Reading a minibinder's interface with a RepB family protein

The starting design is a 79-residue minibinder whose first strand pairs, backbone to backbone, with a strand of the target, a RepB family protein from Erysipelotrichaceae.

Target sequence: MPRPKKDGKMLNIKIQSDIYNTLEKYCDDKGQTKTIAIERILKEKFEKEGYLEKTTDIYSLSIYKE

Starting design: SLPTYDINIAELKEGGKLLKILNIWPPAKSAAEEALQEALMAKFSDAINNGTIDDAKAVAYEIRDRVGAELEIEEIPLQ

Predicted complex (target, then binder):
């Protein structure tokens, strides 16, 4: 095909200010961006409930994984 | 306990790069501000769905500058 396909994804959510303020404090305490914190929190929950396979590779850097 | 925050979590793969954007919109305080936020959100959605990485970055900066949104942005080479 002559044109490469773009792949854009967007999630829009609306959260109450007390949840947002908690996220901000959590990120400040952990030294994490909100992007990383949200991804990690969701991943942990999905792993605990069996929607994602757990990642226990102790030799992998945690910068990027599937 | 009444105000809410809109959060956009977006990514766009284009031209061998991955763009990741998080926008956090402050609560709108007036109908005029709500209308501006709605227009900019539609513009951002259009850039993610139909635009380039440069388009999406430009709209993200416009949102930050005009409505005071918090912006997290990262551009990562693929492979």
């Amino acid at each position: 095909m002559p044109r490469p396909k773009k792949d854009g994804k967007m999630l829009n959510i609306k959260i109450q200010s007390d949840i947002y303020n908690t996220l901000e404090k959590y990120c400040d305490d952990k030294g994490q961006t909100k992007t990383i914190a949200i991804e990690r929190i969701l991943k942990e929950k999905f792993e605990k409930e069996g929607y994602l396979e757990k990642t226990t590779d102790i030799y992998s850097l945690s910068i990027y994984k599937e | 306990s009444l105000p809410t925050y809109d959060i956009n979590i977006a990514e766009l793969k284009e031209g061998g790069k991955l763009l990741k954007i998080l926008n956090i919109w402050p609560p709108a305080k007036s109908a005029a501000e709500e209308a501006l936020q709605e227009a900019l959100m539609a513009k951002f959605s259009d850039a993610i769905n139909n635009g380039t990485i440069d388009d999406a970055k430009a709209v993200a900066y416009e949102i930050r500058d005009r409505v005071g949104a918090e912006l997290e942005i990262e551009e990562i080479p693929l492979q």

Binder Y5, I7, I9, E11 and K13 hydrogen-bond along the target's stretch from D7 to I15. The binder's helix covers target M10, while its second and third strands reach target K34, T35 and E39. All structures and effects on binding here come from computational prediction, and none is measured.

Each candidate mutates the reference, the best design so far, and is compared with it. Mutations are always in the binder.

Problem: How does I9E+E14P, in the first strand, compare with the starting design?

Solution: It ranks far worse, and no reliable complex emerges. Binder I9 pairs with target L11 and rests against L11 and I38, whereas E14 only grazes target K6. A charge among hydrophobic side chains is probably costly, but proline could also distort the strand.

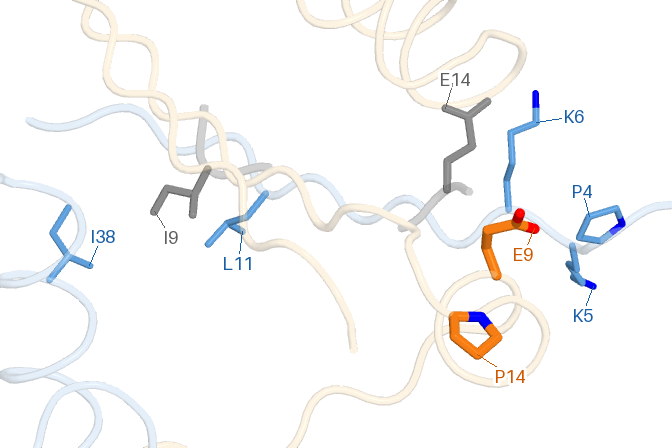
I9E+E14P is overlaid on the earlier pose beside target K6, L11 and I38, with old side chains gray, new ones orange and target residues blue. Only one of the repeated predictions is pictured each time, with dashes for its possible hydrogen bonds; the description keeps to bonds found in a majority of the models.

Problem: What does K13H do in the same strand?

Solution: The rank hardly moves. Histidine loses the lysine's side-chain contact with target D7 but keeps the backbone hydrogen bond, which may matter more here.

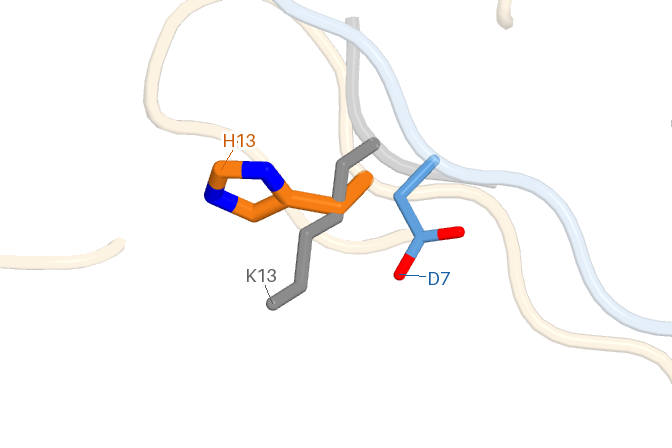
K13H is shown with target D7.

Problem: T4W+I48Y puts aromatic rings in the first strand and the helix. What follows?

Solution: Predicted binding is weaker, and the pose becomes uncertain. In the reference, T4 lies against target I15 and Q16, and I48 against target G8 and M10. Either ring might be too bulky for its site.

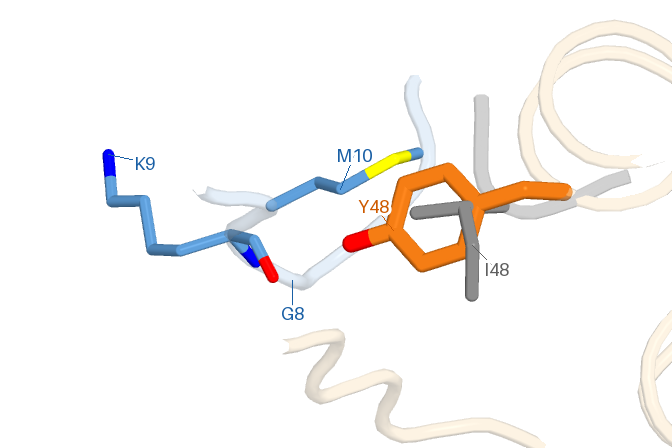
I48Y is shown with target G8, K9 and M10.

Problem: D6V+E11I makes two acidic strand positions hydrophobic. How does it rank?

Solution: It ties with the reference. V6 gives up the salt bridge to target K14, while I11 keeps the backbone bond to target K9 and adds side-chain contact there. The effects may cancel, or both may be small.

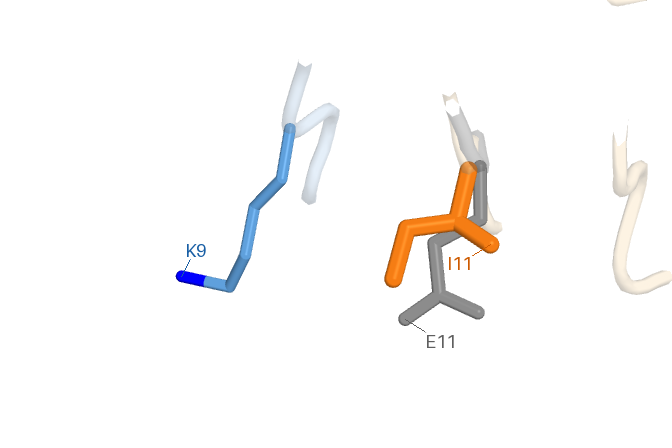
E11I is shown with target K9.

Problem: What is the effect of N49M, in the helix?

Solution: It ranks better and becomes the reference. The contacts do not explain why: asparagine and methionine both merely brush target G8, and binder I9 loses touch with target I38.

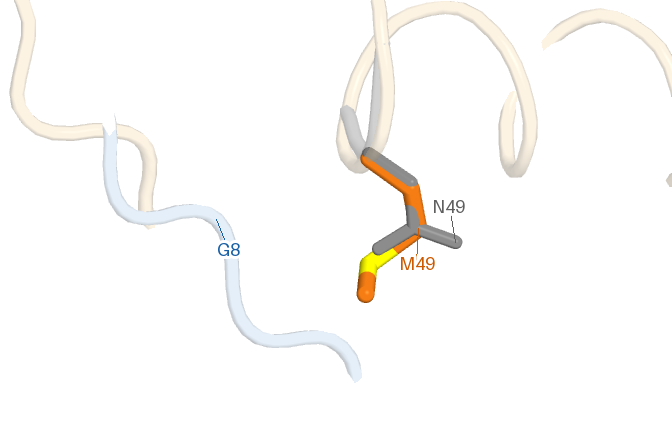
N49M is shown with target G8.

Problem: How does Y5F+I7P fare in the first strand?

Solution: It is strongly disfavored by the calculation, which finds no dependable pose. Binder Y5 and I7 pair with target I15 and I13, respectively. Phenylalanine removes only a hydroxyl, but proline lacks the amide hydrogen used in strand pairing, making it the likelier cause.

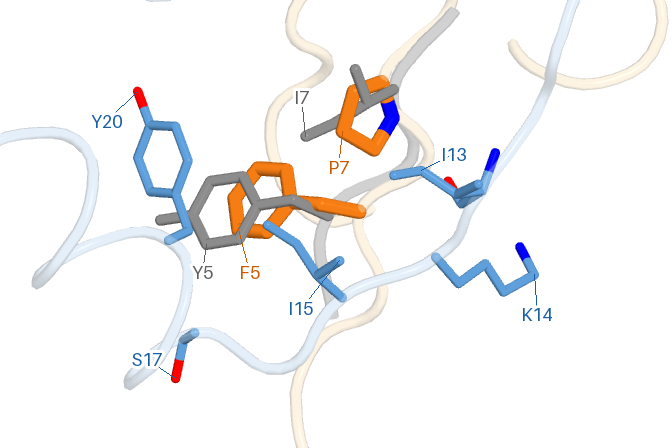
Y5F+I7P is overlaid on the earlier pose beside target I13, I15, S17 and Y20.

Problem: What happens with F44L, in the helix?

Solution: Predicted binding is essentially unchanged. Leucine covers target M10 as phenylalanine does, so an aromatic ring seems unnecessary. The reference keeps F44 at this stage.

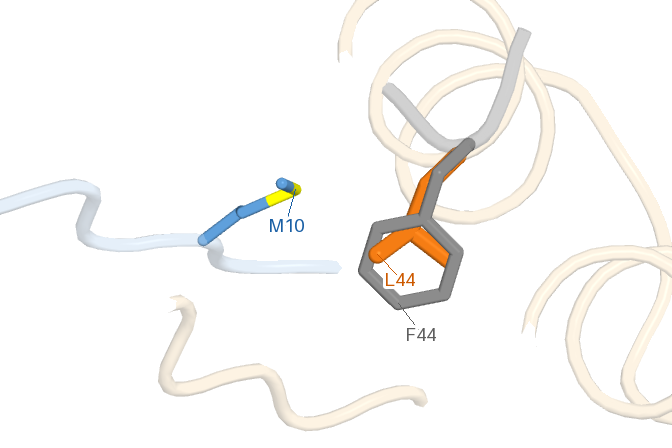
F44L is shown with target M10.

Problem: E14K reverses a charge in the first strand. Does the rank change?

Solution: It stays about level. Glutamate only skims target K6, and lysine finds no lasting partner. Binder N50 and G51 lose hydrogen bonds to K6 at no evident cost.

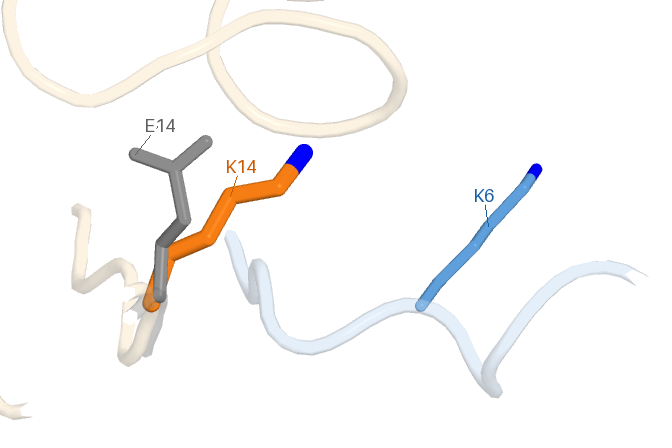
E14K is shown with target K6.

Problem: How does the loop mutation G51E compare?

Solution: The calculation has no preference. The glycine backbone hydrogen-bonds to target K6, while glutamate makes only glancing contact. A nearby opposite charge does not guarantee a salt bridge.

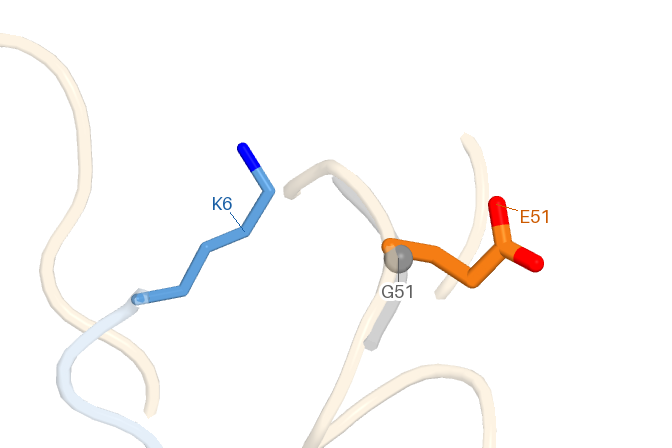
G51E is shown with target K6.

Problem: L12I+L22D alters the first and second strands. What results?

Solution: The candidate ranks lower. Isoleucine preserves the contact with target K6, but D22 trades the leucine's contact with target K34 for a hydrogen bond to target T35. Binder E70 also loses packing against K34 and sits near the like-charged target E24. These shifts suggest L22D is responsible, though it is not tested alone.

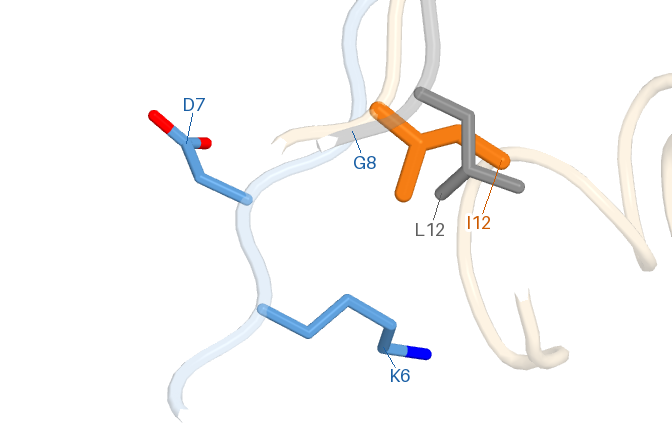
L12I is shown with target K6, D7 and G8.

Problem: What does I7E+K13D do to the first strand?

Solution: Predicted binding is much weaker, and the binder cannot be placed with confidence. I7E would put a charge against hydrophobic target I13 and I15, and K13D would set an acid beside target D7. Either could undermine the pairing.

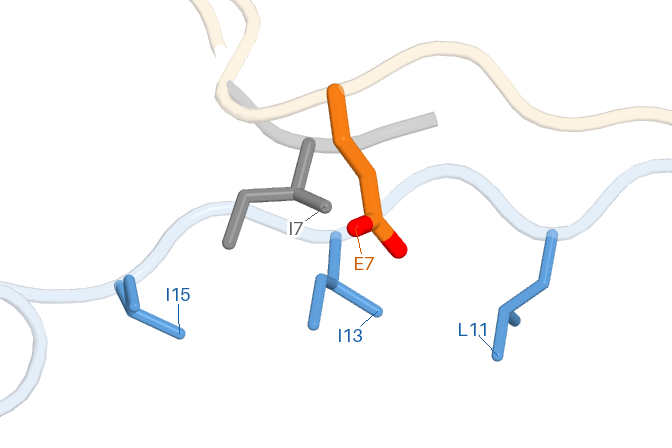
I7E is overlaid on the earlier pose beside target L11, I13 and I15.

Problem: How does I48M+E72K, in the helix and third strand, perform?

Solution: It is predicted to destabilize the complex greatly. M48 only brushes target G8, K9 and M10, where isoleucine fits closely. K72 forms a salt bridge with target E39 but abandons the glutamate's hydrogen bonds to target K34 and T35. Binder E70 also loses its bond to target Y20.

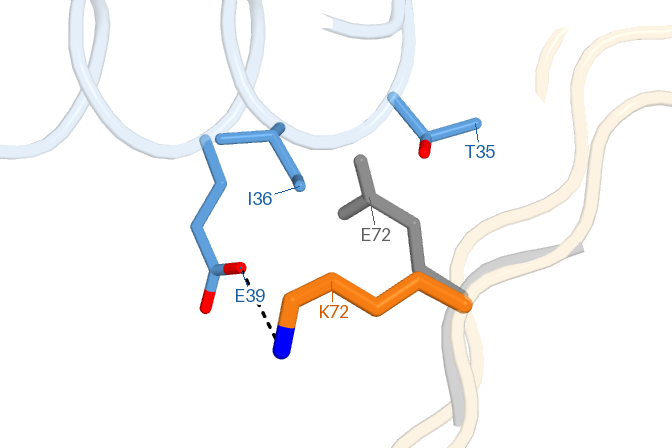
E72K is shown with target T35, I36 and E39, the old binder overlaid on the new pose.

Problem: What is the outcome of I7P+L12A, both in the first strand?

Solution: It ranks far lower, with no trustworthy pose. Alanine shortens the side chain that meets target K6, while proline would interrupt pairing with target I13. Both candidates carrying I7P fare this way, which points to the proline without isolating it.

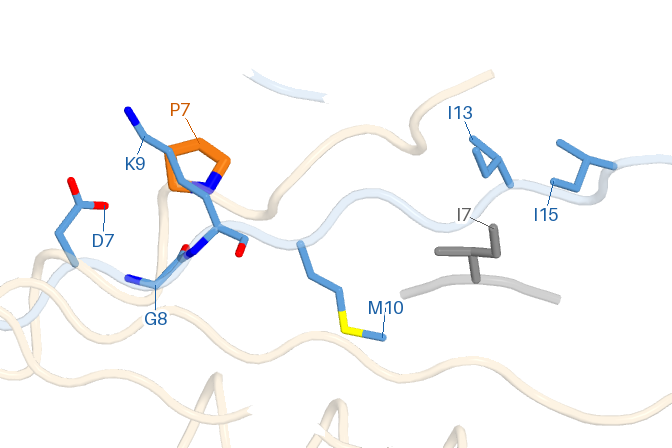
I7P is overlaid on the earlier pose beside target D7 to M10, I13 and I15.

Problem: What does E72K do by itself?

Solution: It ranks worse. The new salt bridge to target E39 apparently cannot replace the glutamate's hold on the target K34 and T35 backbone, where a carboxylate can accept hydrogen bonds at the start of a helix. The drop is smaller than with I48M+E72K, suggesting that I48M adds a cost in that pair.

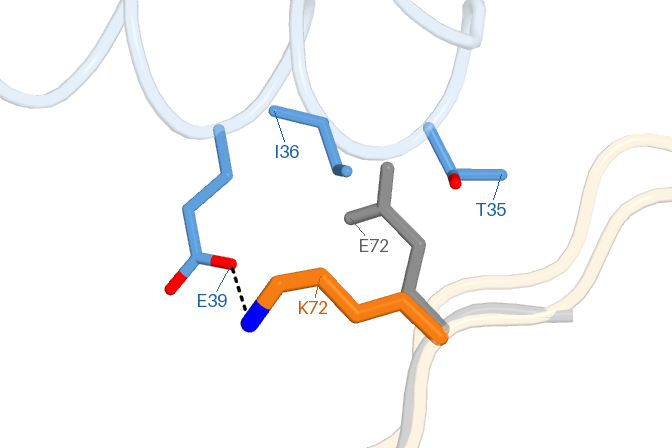
E72K is shown with target T35, I36 and E39, the old binder overlaid on the new pose.

Problem: How does I7M+F44L, in the first strand and helix, compare?

Solution: It is favored by the calculation, and both mutations enter the reference. M7 keeps the backbone pairing and the contacts with target I13 and I15, and also reaches target I38. L44 still covers target M10. Since F44L alone is neutral, the gain probably comes from methionine fitting this hydrophobic patch better.

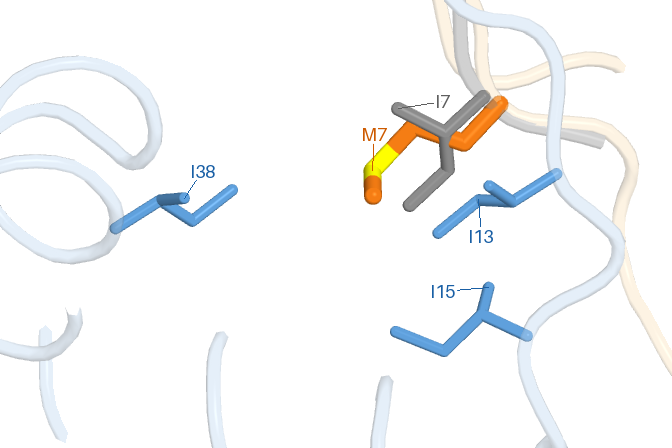
I7M is shown with target I13, I15 and I38.

Problem: What does the helix mutation M41T change?

Solution: The rank is much the same. Both residues only graze target M10 and N12, so this position appears peripheral.

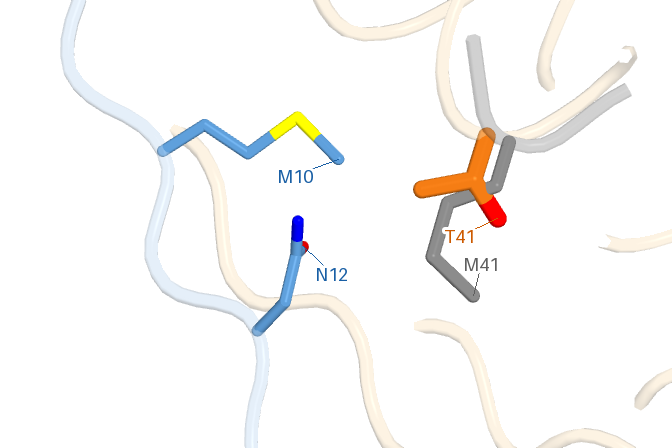
M41T is shown with target M10 and N12.

Problem: How does P3F fare, in the loop before the first strand?

Solution: Predicted binding holds steady. Phenylalanine keeps the backbone hydrogen bonds to target S17 and leans against that residue, but a small polar serine probably offers a ring little.

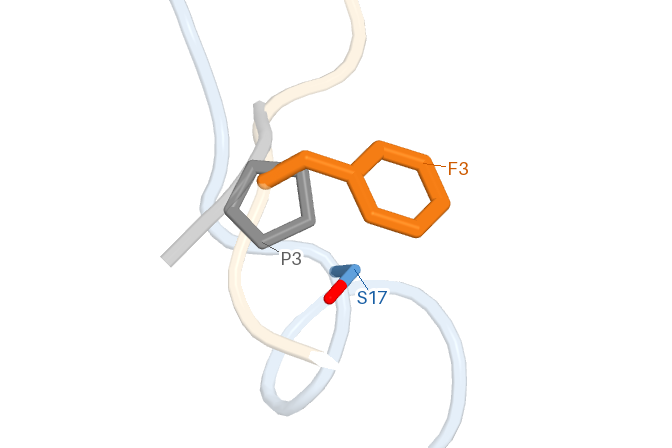
P3F is shown with target S17.

Problem: What follows from D6E+A32E, in the first strand and helix?

Solution: The pair is disfavored. E6 exchanges the salt bridge to target K14 for a hydrogen bond to target N12, while position 32 has no stable target contact either way. The lost bridge is an incomplete explanation, since D6V+E11I also loses it yet holds its rank. A32E might act through the binder's own fold.

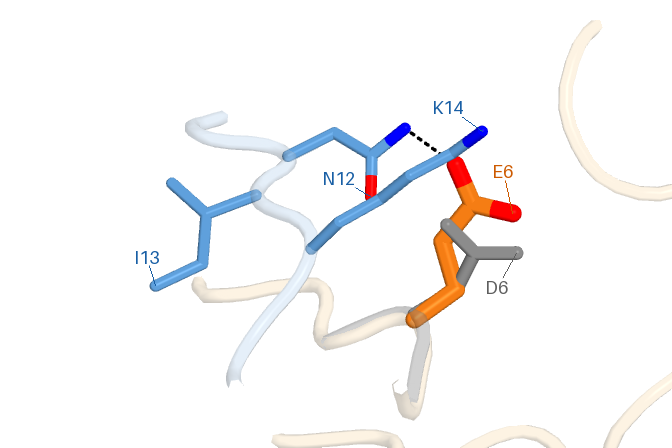
D6E is shown with target N12, I13 and K14.

Problem: How does E11T+I48V, in the first strand and helix, rank?

Solution: It ranks higher and becomes the reference. T11 keeps the backbone bond to target K9, removes a negative charge near target E39 and touches target I63. Binder K13 gains contacts with target S62 and I63, and V48 preserves the isoleucine's contacts with target G8, K9 and M10. Relief of repulsion may help, but D6V+E11I removes the same charge without a net gain, and neither mutation is tested alone.

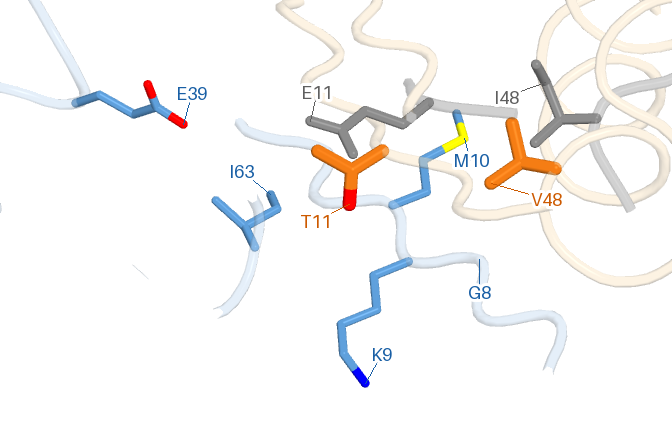
E11T+I48V is shown with target G8, K9, M10, E39 and I63.

This last reference is the best design overall. It carries I7M+E11T+F44L+I48V+N49M, ranks far better than the start and has a confidently predicted interface.

Final design: SLPTYDMNIATLKEGGKLLKILNIWPPAKSAAEEALQEALMAKLSDAVMNGTIDDAKAVAYEIRDRVGAELEIEEIPLQ

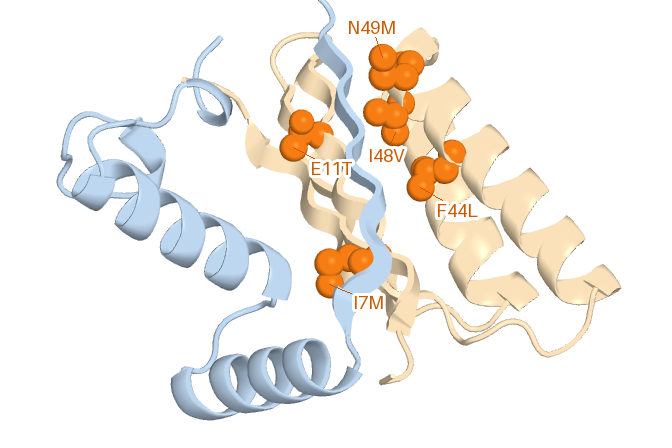
The final complex is shown with the target pale blue, the binder pale orange and the mutated side chains as orange spheres.

Against this target, the predictions favor an unbroken binder strand that pairs with the target from D7 to S17. Binder positions 7 and 9 suit hydrophobic side chains, facing target L11, I13 and I15. Methionine is the best tried at 7, although its contact with target I38 does not persist in the final model. The best design has aspartate at 6, opposite target K14, and a neutral threonine at 11, beside target I63.

On the helix, the calculation accepts leucine or phenylalanine at 44 and isoleucine or valine at 48, covering target M10, and prefers methionine to asparagine at 49. At the target's K34 and T35, it favors glutamate at binder 72 and probably leucine at 22. In the final model, binder L18, K20, I76 and L78 also gather around target Y64, though no candidate probes them. Binder positions 3, 14, 41 and 51 tolerate the changes tried.

The predictions disfavor lysine at 72 and, on the evidence of paired mutations, proline or an acid at 7, an acid at 9, and tyrosine or methionine at 48. Overall, they favor preserving backbone hydrogen bonds and close hydrophobic contact over adding bulk or a new salt bridge.